# Editing a nanobody against a TACK group ATPase

## The starting design

The target was an ATPase from the TACK group of archaea, possibly a single domain of it, and the binder was a 124-residue nanobody (VHH).

Target sequence: MVVRDEEHILVEVKSSVSRGDVYEFWRIGRLYERVEGVKPRLAIVSPYVDGEAKKAADRLGIEAYTDIV

Starting nanobody: QVQLVESGGGLVQAGGSLKVSCAASGRTFDLIAMAWFRQAPGKEREFVSGILVDGDTQYADSVKGRFTISRDNTKNTVSLQMDSLKPEDTAVYYCAAADKYTSSRIREAGMDYWGQGTQVTVSS

Predicted complex (target, then binder):
């Protein structure tokens, strides 16, 4: 989890990402918002994001970065 | 603690339409899935339709093309529009919800919260 001075961003770094992982990260973002009172940006950094996970991330507004080789 | 309340059930003639709704209250901010199941007399409760937090929808083969699930993001309400109703659609319709994802498909065993059900009766 990373917080910058004027922007709250949650970053999840994983070796691979499934659809279930995306939903669980979304839930963490929801809890963060309730505790901190600010809606965070959500970002996943992983070399491997399966197709269903990519669709779920896109639909939920979660950024996915796979160019980390 | 999530409470689910169904509404909109009733009696309708075959070929007709009916909309059932489910209102969720309590700790609803992190629900991953909401779904409809139904149980006809003498049968096991079966999956009808579900919707995931990202908007993905699932339907039992027996209702595909006739039933439409939708969610009102602002009111924690899920609805099931049932068109072209048949007598075999007669059942108690239950709303269910889950706060975790356990498989690729929505299943009864994965549901954490259940409503009391609403009766739908389709006459010939």
């Amino acid at each position: 989890m990373v917080v910058r001075d004027e922007e709250h961003i949650l970053v999840e770094v994983k070796s691979s990402v499934s659809r279930g992982d995306v939903y669980e990260f979304w839930r963490i973002g929801r809890l963060y918002e309730r505790v901190e009172g600010v809606k965070p940006r959500l970002a996943i950094v992983s070399p491997y994001v399966d197709g269903e996970a990519k669709k779920a991330a896109d639909r939920l507004g979660i950024e996915a970065y796979t160019d980390i080789v | 603690q999530v409470q689910l309340v169904e509404s909109g059930g009733g009696l309708v003639q075959a070929g007709g339409s009916l909309k059932v709704s489910c209102a969720a209250s309590g700790r609803t901010f992190d629900l991953i899935a909401m779904a409809w199941f139904r149980q006809a007399p003498g049968k096991e409760r079966e999956f009808v339709s579900g919707i995931l937090v990202d908007g993905d929808t699932q339907y039992a083969d027996s209702v595909k093309g006739r039933f439409t699930i939708s969610r009102d993001n602002t009111k924690n309400t899920v609805s099931l529009q049932m068109d072209s109703l048949k007598p075999e659609d007669t059942a108690v319709y239950y709303c269910a919800a889950a706060d975790k994802y356990t498989s690729s498909r929505i299943r009864e065993a994965g549901m954490d919260y259940w409503g009391q059900g609403t009766q739908v009766t389709v006459s010939s």

Residues are numbered sequentially along each chain, not by an antibody scheme. All structures and effects described here were computed, with predicted complexes judged at their interface, and none was measured.

The nanobody sat on a helical, arginine-rich face of the target. In CDR1, F29 packed against the target's R30 and R34, D30 formed a salt bridge with the target's R27, and I32 lay on the target's Y23 and R27. The binder had its own R27, close to the target's arginine of the same number. In CDR2, L52, V53 and D54 gathered around the target's Y23, while D54 and D56 paired with target arginines. In CDR3, D99 reached the target's R27, and Y101 and S104 its R19.

Each mutant was made from, and compared with, the parent sequence, meaning the best design up to that point.

## CDR1 and CDR3 along the target's Y23 and R27

Mutant 1 combined I32P and Y101F. The binder's I32 had packed on the target's Y23 and R27, and Y101 had hydrogen-bonded to the target's R19 while resting on G20 and Y23. The pair compromised predicted affinity and was dropped. P32 kept only the target's R27, and F101 traded the hydrogen bond for packing on R19. The binder's F29 and S104 also lost backbone hydrogen bonds. Proline may have distorted CDR1, but the edits could not be judged separately.

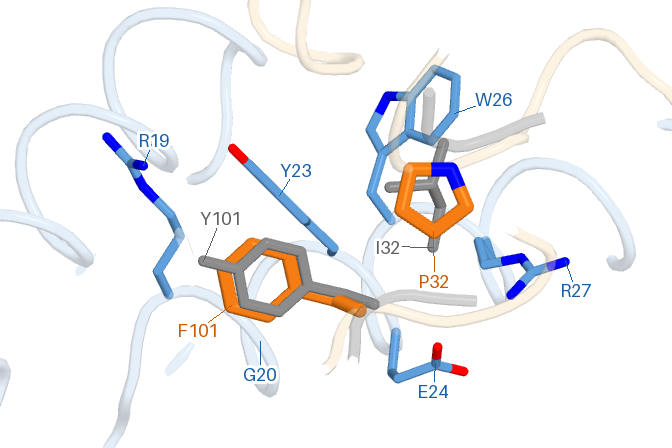
I32P and Y101F near the target's R19, Y23 and R27, with old side chains in gray, new ones in orange and target residues in blue. These views use one predicted model apiece and draw its polar contacts as dashes; the text goes by what most predictions agree on, which may be fewer bonds.

Mutant 2 carried D30L and L31W. The binder's D30 had held the target's R27 through packing, a salt bridge and a backbone hydrogen bond, whereas the binder's L31 only grazed the target's W26. Modelled binding worsened, and the parent sequence stayed. L30 merely brushed its target neighbours, and W31 got no better purchase on W26. Losing the grip on the arginine was a plausible cause, though an effect of the tryptophan could not be excluded.

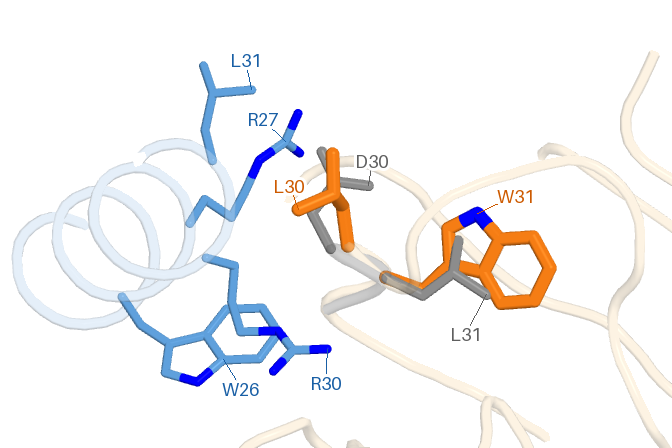
D30L and L31W beside the target's W26, R27, R30 and L31.

Mutant 3 made the edit K100S in CDR3, where the lysine had only faint contact with the target's E24. Per the model, binding moved upward, and K100S entered the parent sequence. The serine was just as marginal, and the binder lost D56's salt bridge to the target's R59 and S104's backbone hydrogen bond to R19. The contacts therefore did not explain the gain. Removing a positive charge near so many arginines may have helped.

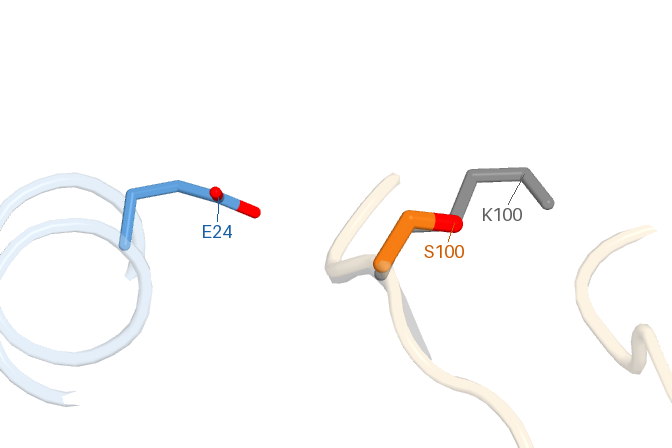
K100S next to the target's E24.

## Charged and aromatic side chains across the loops

Mutant 4 joined R27I and D54F. The binder's R27 had faced the like charge of the target's R27. Its D54 had hydrogen-bonded to the target's Y23, formed a salt bridge with R59, and packed on both as well as on A56 and L60. Per the model, the pair probably impaired recognition severely, and it was discarded. The complex could not be placed with confidence. Phenylalanine can supply neither of the aspartate's polar interactions, but either edit could have been responsible.

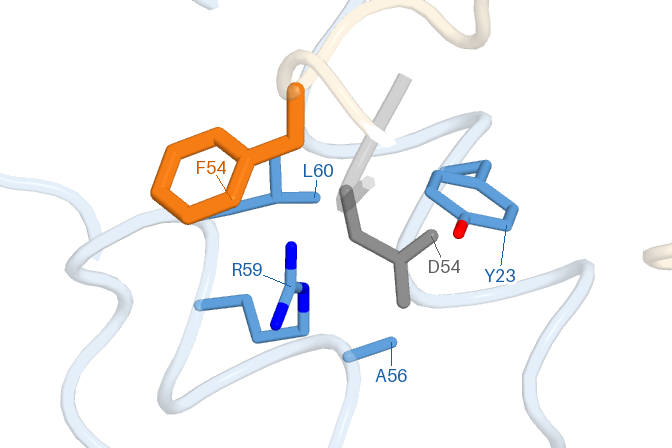
D54F among the target's Y23, A56, R59 and L60.

Mutant 5 paired D30E with Y101F, changing the binder's salt-bridge partner for the target's R27 and the tyrosine that hydrogen-bonded to the target's R19. These edits reduced predicted affinity and were not kept. E30 still packed on the arginine but made neither the salt bridge nor the backbone hydrogen bond, and F101 touched only the target's Y23. Gains elsewhere, including the return of binder D56's bridge to R59, did not compensate. Glutamate's extra carbon may have misplaced the charge, although its share of the loss was uncertain.

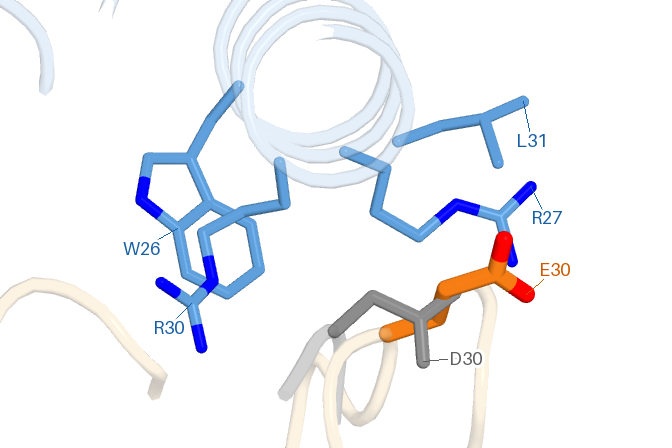
D30E beside the target's W26, R27, R30 and L31.

Mutant 6 was F29S. In the parent sequence, this phenylalanine lay against the target's R30, L31 and R34 and made a backbone hydrogen bond to R30. The predicted verdict was weaker binding, so F29 stayed. Serine hardly reached the target, and the binder's D30 switched its salt bridge from the target's R27 to R34. The ring, lying along the arginines' long side chains, had probably helped hold CDR1 in position.

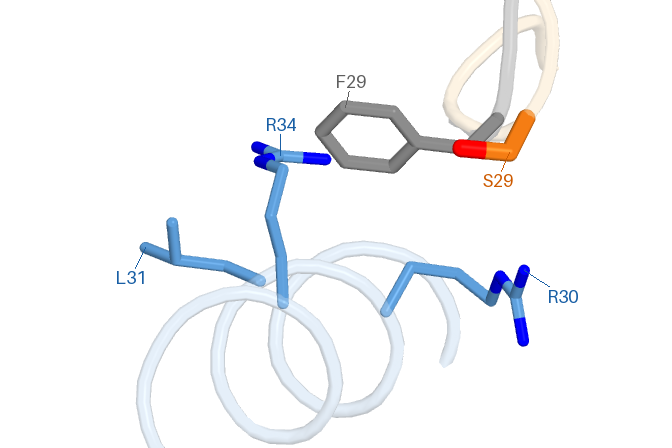
F29S facing the target's R30, L31 and R34.

## Around the target's R27

Mutant 7 introduced D99L in CDR3, where the aspartate had made a backbone hydrogen bond to the target's R27. Computed binding moved upward relative to the parent sequence, and D99L was carried forward alongside K100S. Leucine packed on that arginine in place of the hydrogen bond, and the binder's D56 regained its salt bridge with the target's R59. An arginine has a hydrocarbon stem beneath its charged tip, and this position apparently did better by covering it than by offering another acid.

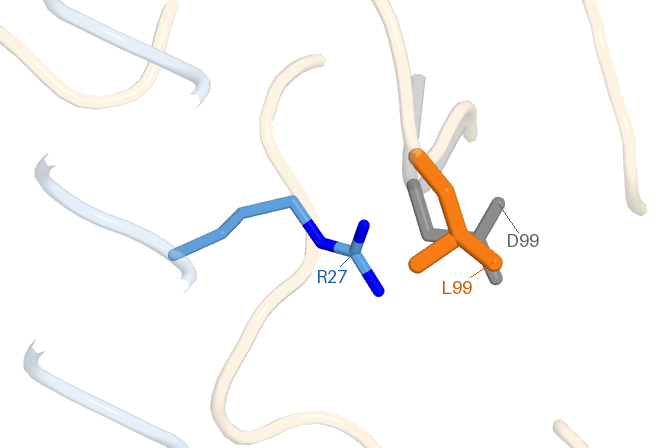
D99L against the target's R27.

Mutant 8 was D30V, a single edit to the binder aspartate that was salt-bridged and backbone-bonded to the target's R27. The model indicated that recognition was probably much impaired, and the edit was rejected. No reliable binding arrangement emerged. Valine has no charge to offer the arginine, and its branching close to the backbone may also have strained the loop.

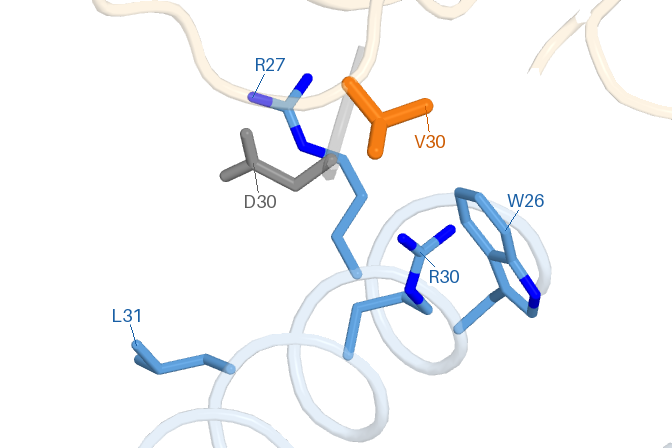
D30V near the target's W26, R27, R30 and L31.

Mutant 9 put a small polar residue at the same position with D30S, again replacing the acid that paired with the target's R27. The edit sharply compromised predicted affinity, and D30 remained. Serine preserved the backbone hydrogen bond but lost the salt bridge and packing. The binder's L99 went from packing on that arginine to a backbone hydrogen bond with it, and V53 left the target's L60. A backbone bond at position 30 was evidently not enough.

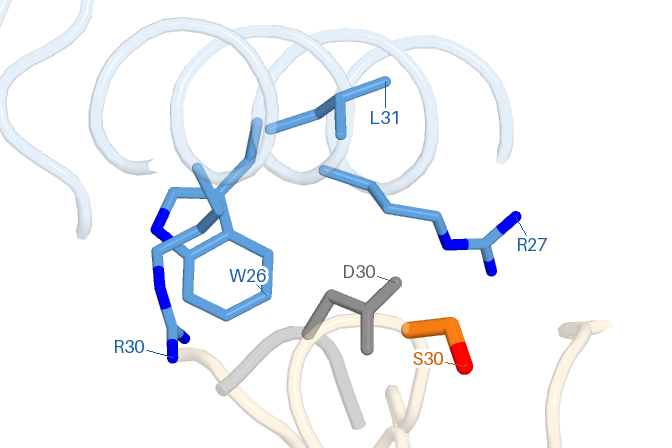
D30S near the target's W26, R27, R30 and L31.

## CDR1 and CDR2 near the target's Y23, W26 and R27

Mutant 10 carried I32Y. In the parent sequence, the binder's isoleucine nestled against the target's Y23, W26 and R27. Modelled binding worsened greatly, so I32 was retained. The prediction did not settle on a trustworthy complex. A tyrosine was probably too long and rigid for a space that a compact aliphatic side chain already filled.

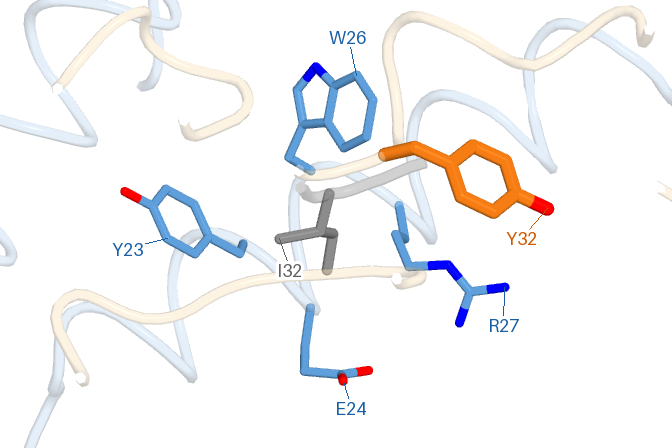
I32Y, laid onto the parent sequence's pose, with the target's Y23, E24, W26 and R27.

Mutant 11 made the edit L52Y in CDR2, where the leucine had packed on the target's Y23. Per the model, binding moved downward, and the edit was set aside. The tyrosine kept that contact and also reached the target's R19. Across the interface, however, the binder's F29 lost its packing and backbone hydrogen bond with the target's R30. The larger ring may have shifted the nanobody, gaining locally at the expense of CDR1.

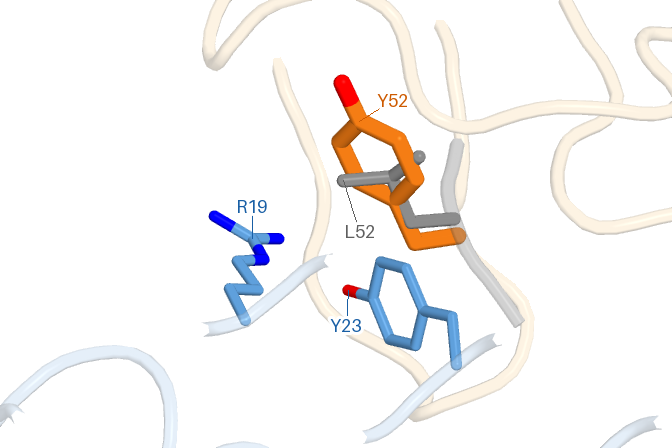
L52Y beside the target's R19 and Y23.

Mutant 12 was L31Y, at a binder leucine that only skimmed the target's W26. Per the model, it probably damaged recognition badly, and L31 stayed. No dependable pose was found, which so faint a contact could not explain. The leucine might have supported the shape of CDR1, but bulk alone was a poor explanation, since mutant 2 had still docked with tryptophan there.

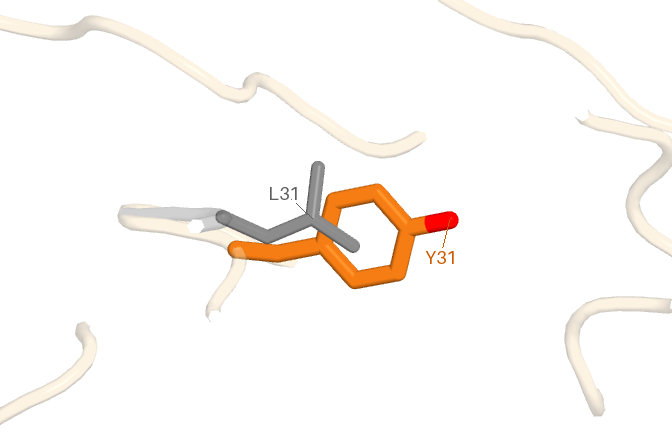
L31Y, laid onto the parent sequence's pose, with no target residue near enough to be drawn.

Mutant 13 tested R27T, replacing the binder arginine that lay close to the target's R27. The edit heavily compromised predicted affinity and was not adopted. Threonine just brushed the target's R34. The binder's D30 lost its salt bridge and backbone hydrogen bond to the target's R27, and F29 lost its backbone bond to the target's R30. Despite the apparent charge repulsion, the binder's arginine may have been organizing CDR1, which would also fit the result of mutant 4.

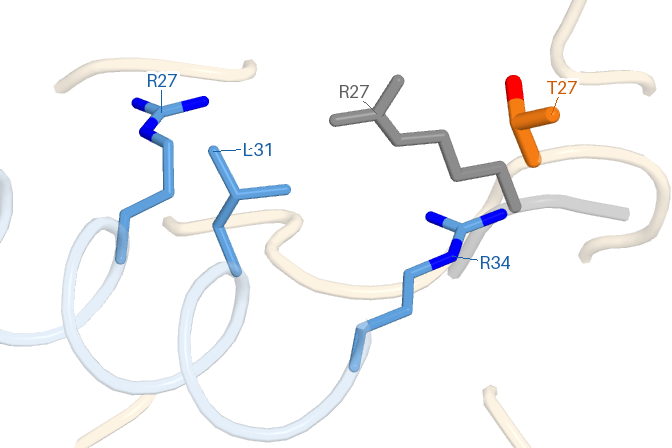
R27T with the target's R27, L31 and R34.

## CDR3 at the target's R19 and Y23

Mutant 14 combined Y101F and S104D. The binder's Y101 had hydrogen-bonded to the target's R19 and packed on R19 and Y23, while S104 was now scarcely in contact with R19. Predicted binding improved, and both edits joined the parent sequence. F101 kept the packing without the hydrogen bond, and D104 remained at the fringe of R19. Longer-range attraction between the new acid and that arginine may have contributed, but neither edit was tested alone. Y101F had also appeared in mutants 1 and 5, so those losses did not mean that phenylalanine was unusable here.

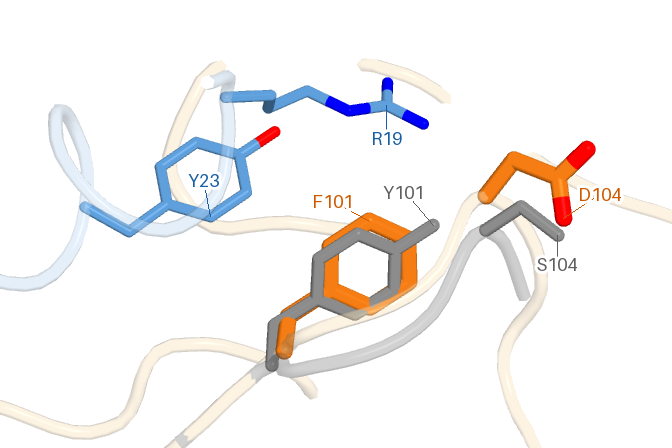
Y101F and S104D near the target's R19 and Y23.

Mutant 15 was F101S, removing the binder ring that lay on the target's R19 and Y23. Computed binding moved steeply downward, and F101 was kept. Serine made only glancing contact with Y23, and the binder's L99 no longer packed on the target's R27. The ring seemed to provide surface against the target and to steady the neighbouring part of CDR3.

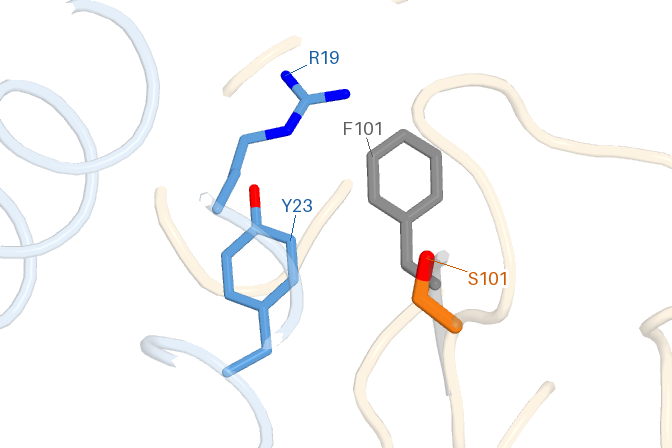
F101S facing the target's R19 and Y23.

## Acids and rings facing the target's arginines

Mutant 16 carried D54I. The binder's aspartate had hydrogen-bonded to the target's Y23 and paired with R59 while packing against A56 and L60. Per the model, the edit probably impaired recognition to a large degree, and it was dropped. As with phenylalanine at this position in mutant 4, no credible docking was obtained. Although partly lined by nonpolar residues, this site appeared to need a polar partner for its tyrosine and arginine.

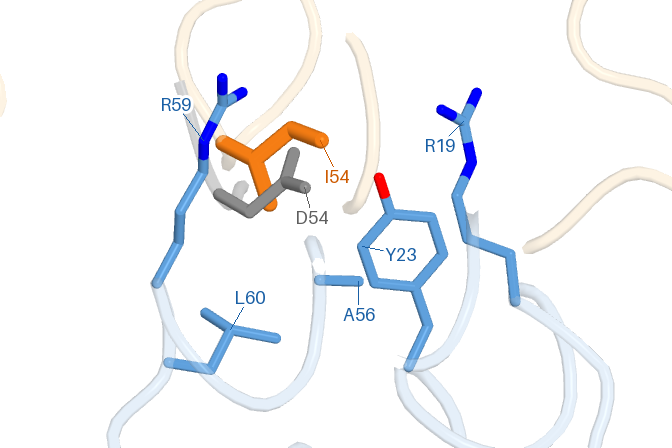
D54I among the target's R19, Y23, A56, R59 and L60.

Mutant 17 was D30Q, exchanging the binder acid that bridged to the target's R27 for a neutral amide. The edit lowered expected affinity, leaving the parent sequence unchanged. Glutamine hydrogen-bonded to the arginine and packed on it, but the salt bridge was gone, as was the binder's L99 packing there. This contact may explain why the loss was milder than with serine or valine. Taken with the leucine and glutamate mutants, it suggested that both the charge and the short reach of aspartate mattered.

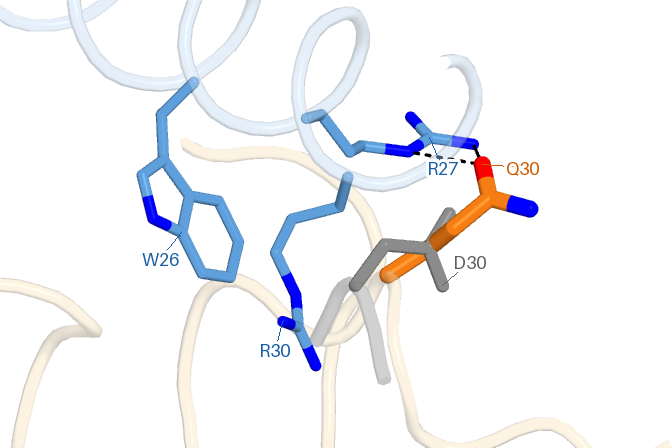
D30Q beside the target's W26, R27 and R30.

Mutant 18 paired F101L with D104N. The binder's F101 had packed on the target's R19 and Y23, and D104 had sat at the edge of R19. Modelled binding worsened markedly, and neither edit was kept. L101 retained Y23 but lost R19, while N104 gained a backbone hydrogen bond to R19. That bond apparently could not offset removing a ring and a negative charge together, and their separate costs remained unknown.

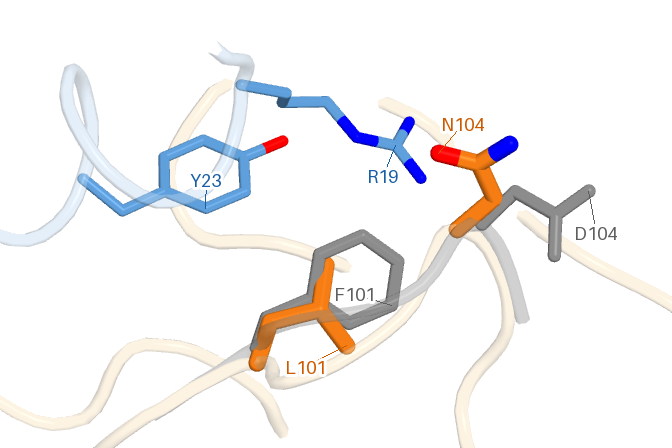
F101L and D104N near the target's R19 and Y23.

## The resulting interface

The best design overall was mutant 14, which differed from the start by D99L, K100S, Y101F and S104D, all in CDR3. Its predicted binding was far better than that of the starting design, and its interface was modelled with confidence.

Final nanobody: QVQLVESGGGLVQAGGSLKVSCAASGRTFDLIAMAWFRQAPGKEREFVSGILVDGDTQYADSVKGRFTISRDNTKNTVSLQMDSLKPEDTAVYYCAAALSFTSDRIREAGMDYWGQGTQVTVSS

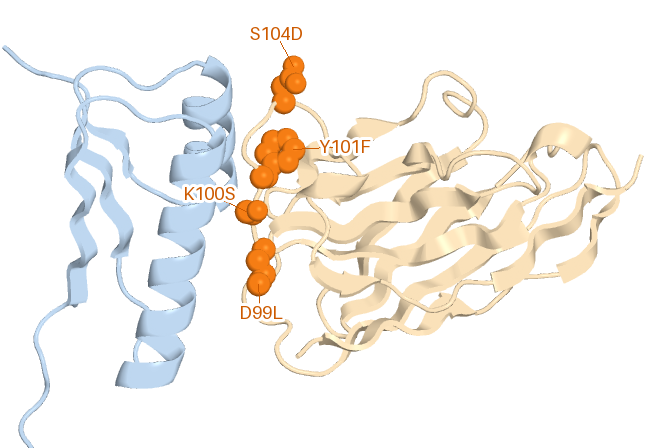
The whole final complex, with the target in pale blue, the binder in pale orange and the side chains that differ from the start as orange spheres.

## What this target wants from a binder

The predictions favored short acids at two binder positions: D30 against the target's R27, and D54 between the target's Y23 and R59. Around these they favored compact aliphatic side chains, with the binder's I32 and L52 on the target's Y23 and its L99 along the target's R27. The binder's V53 and D56 also contacted the target but were never varied. Aromatic rings were preferred at binder position 29, against the target's R30 and R34, and at 101, against R19 and Y23. At the edge of CDR3, serine was favored over lysine at 100, and aspartate at 104 was supported only together with F101.

The predictions argued against replacing D30, even with glutamate as far as one paired edit could show, and against making position 54 hydrophobic. They also disfavored shrinking the rings at 29 and 101 or putting tyrosine at 31, 32 or 52. The binder's R27 and L31 were best left in place, even though one faced a like charge and the other hardly met the target.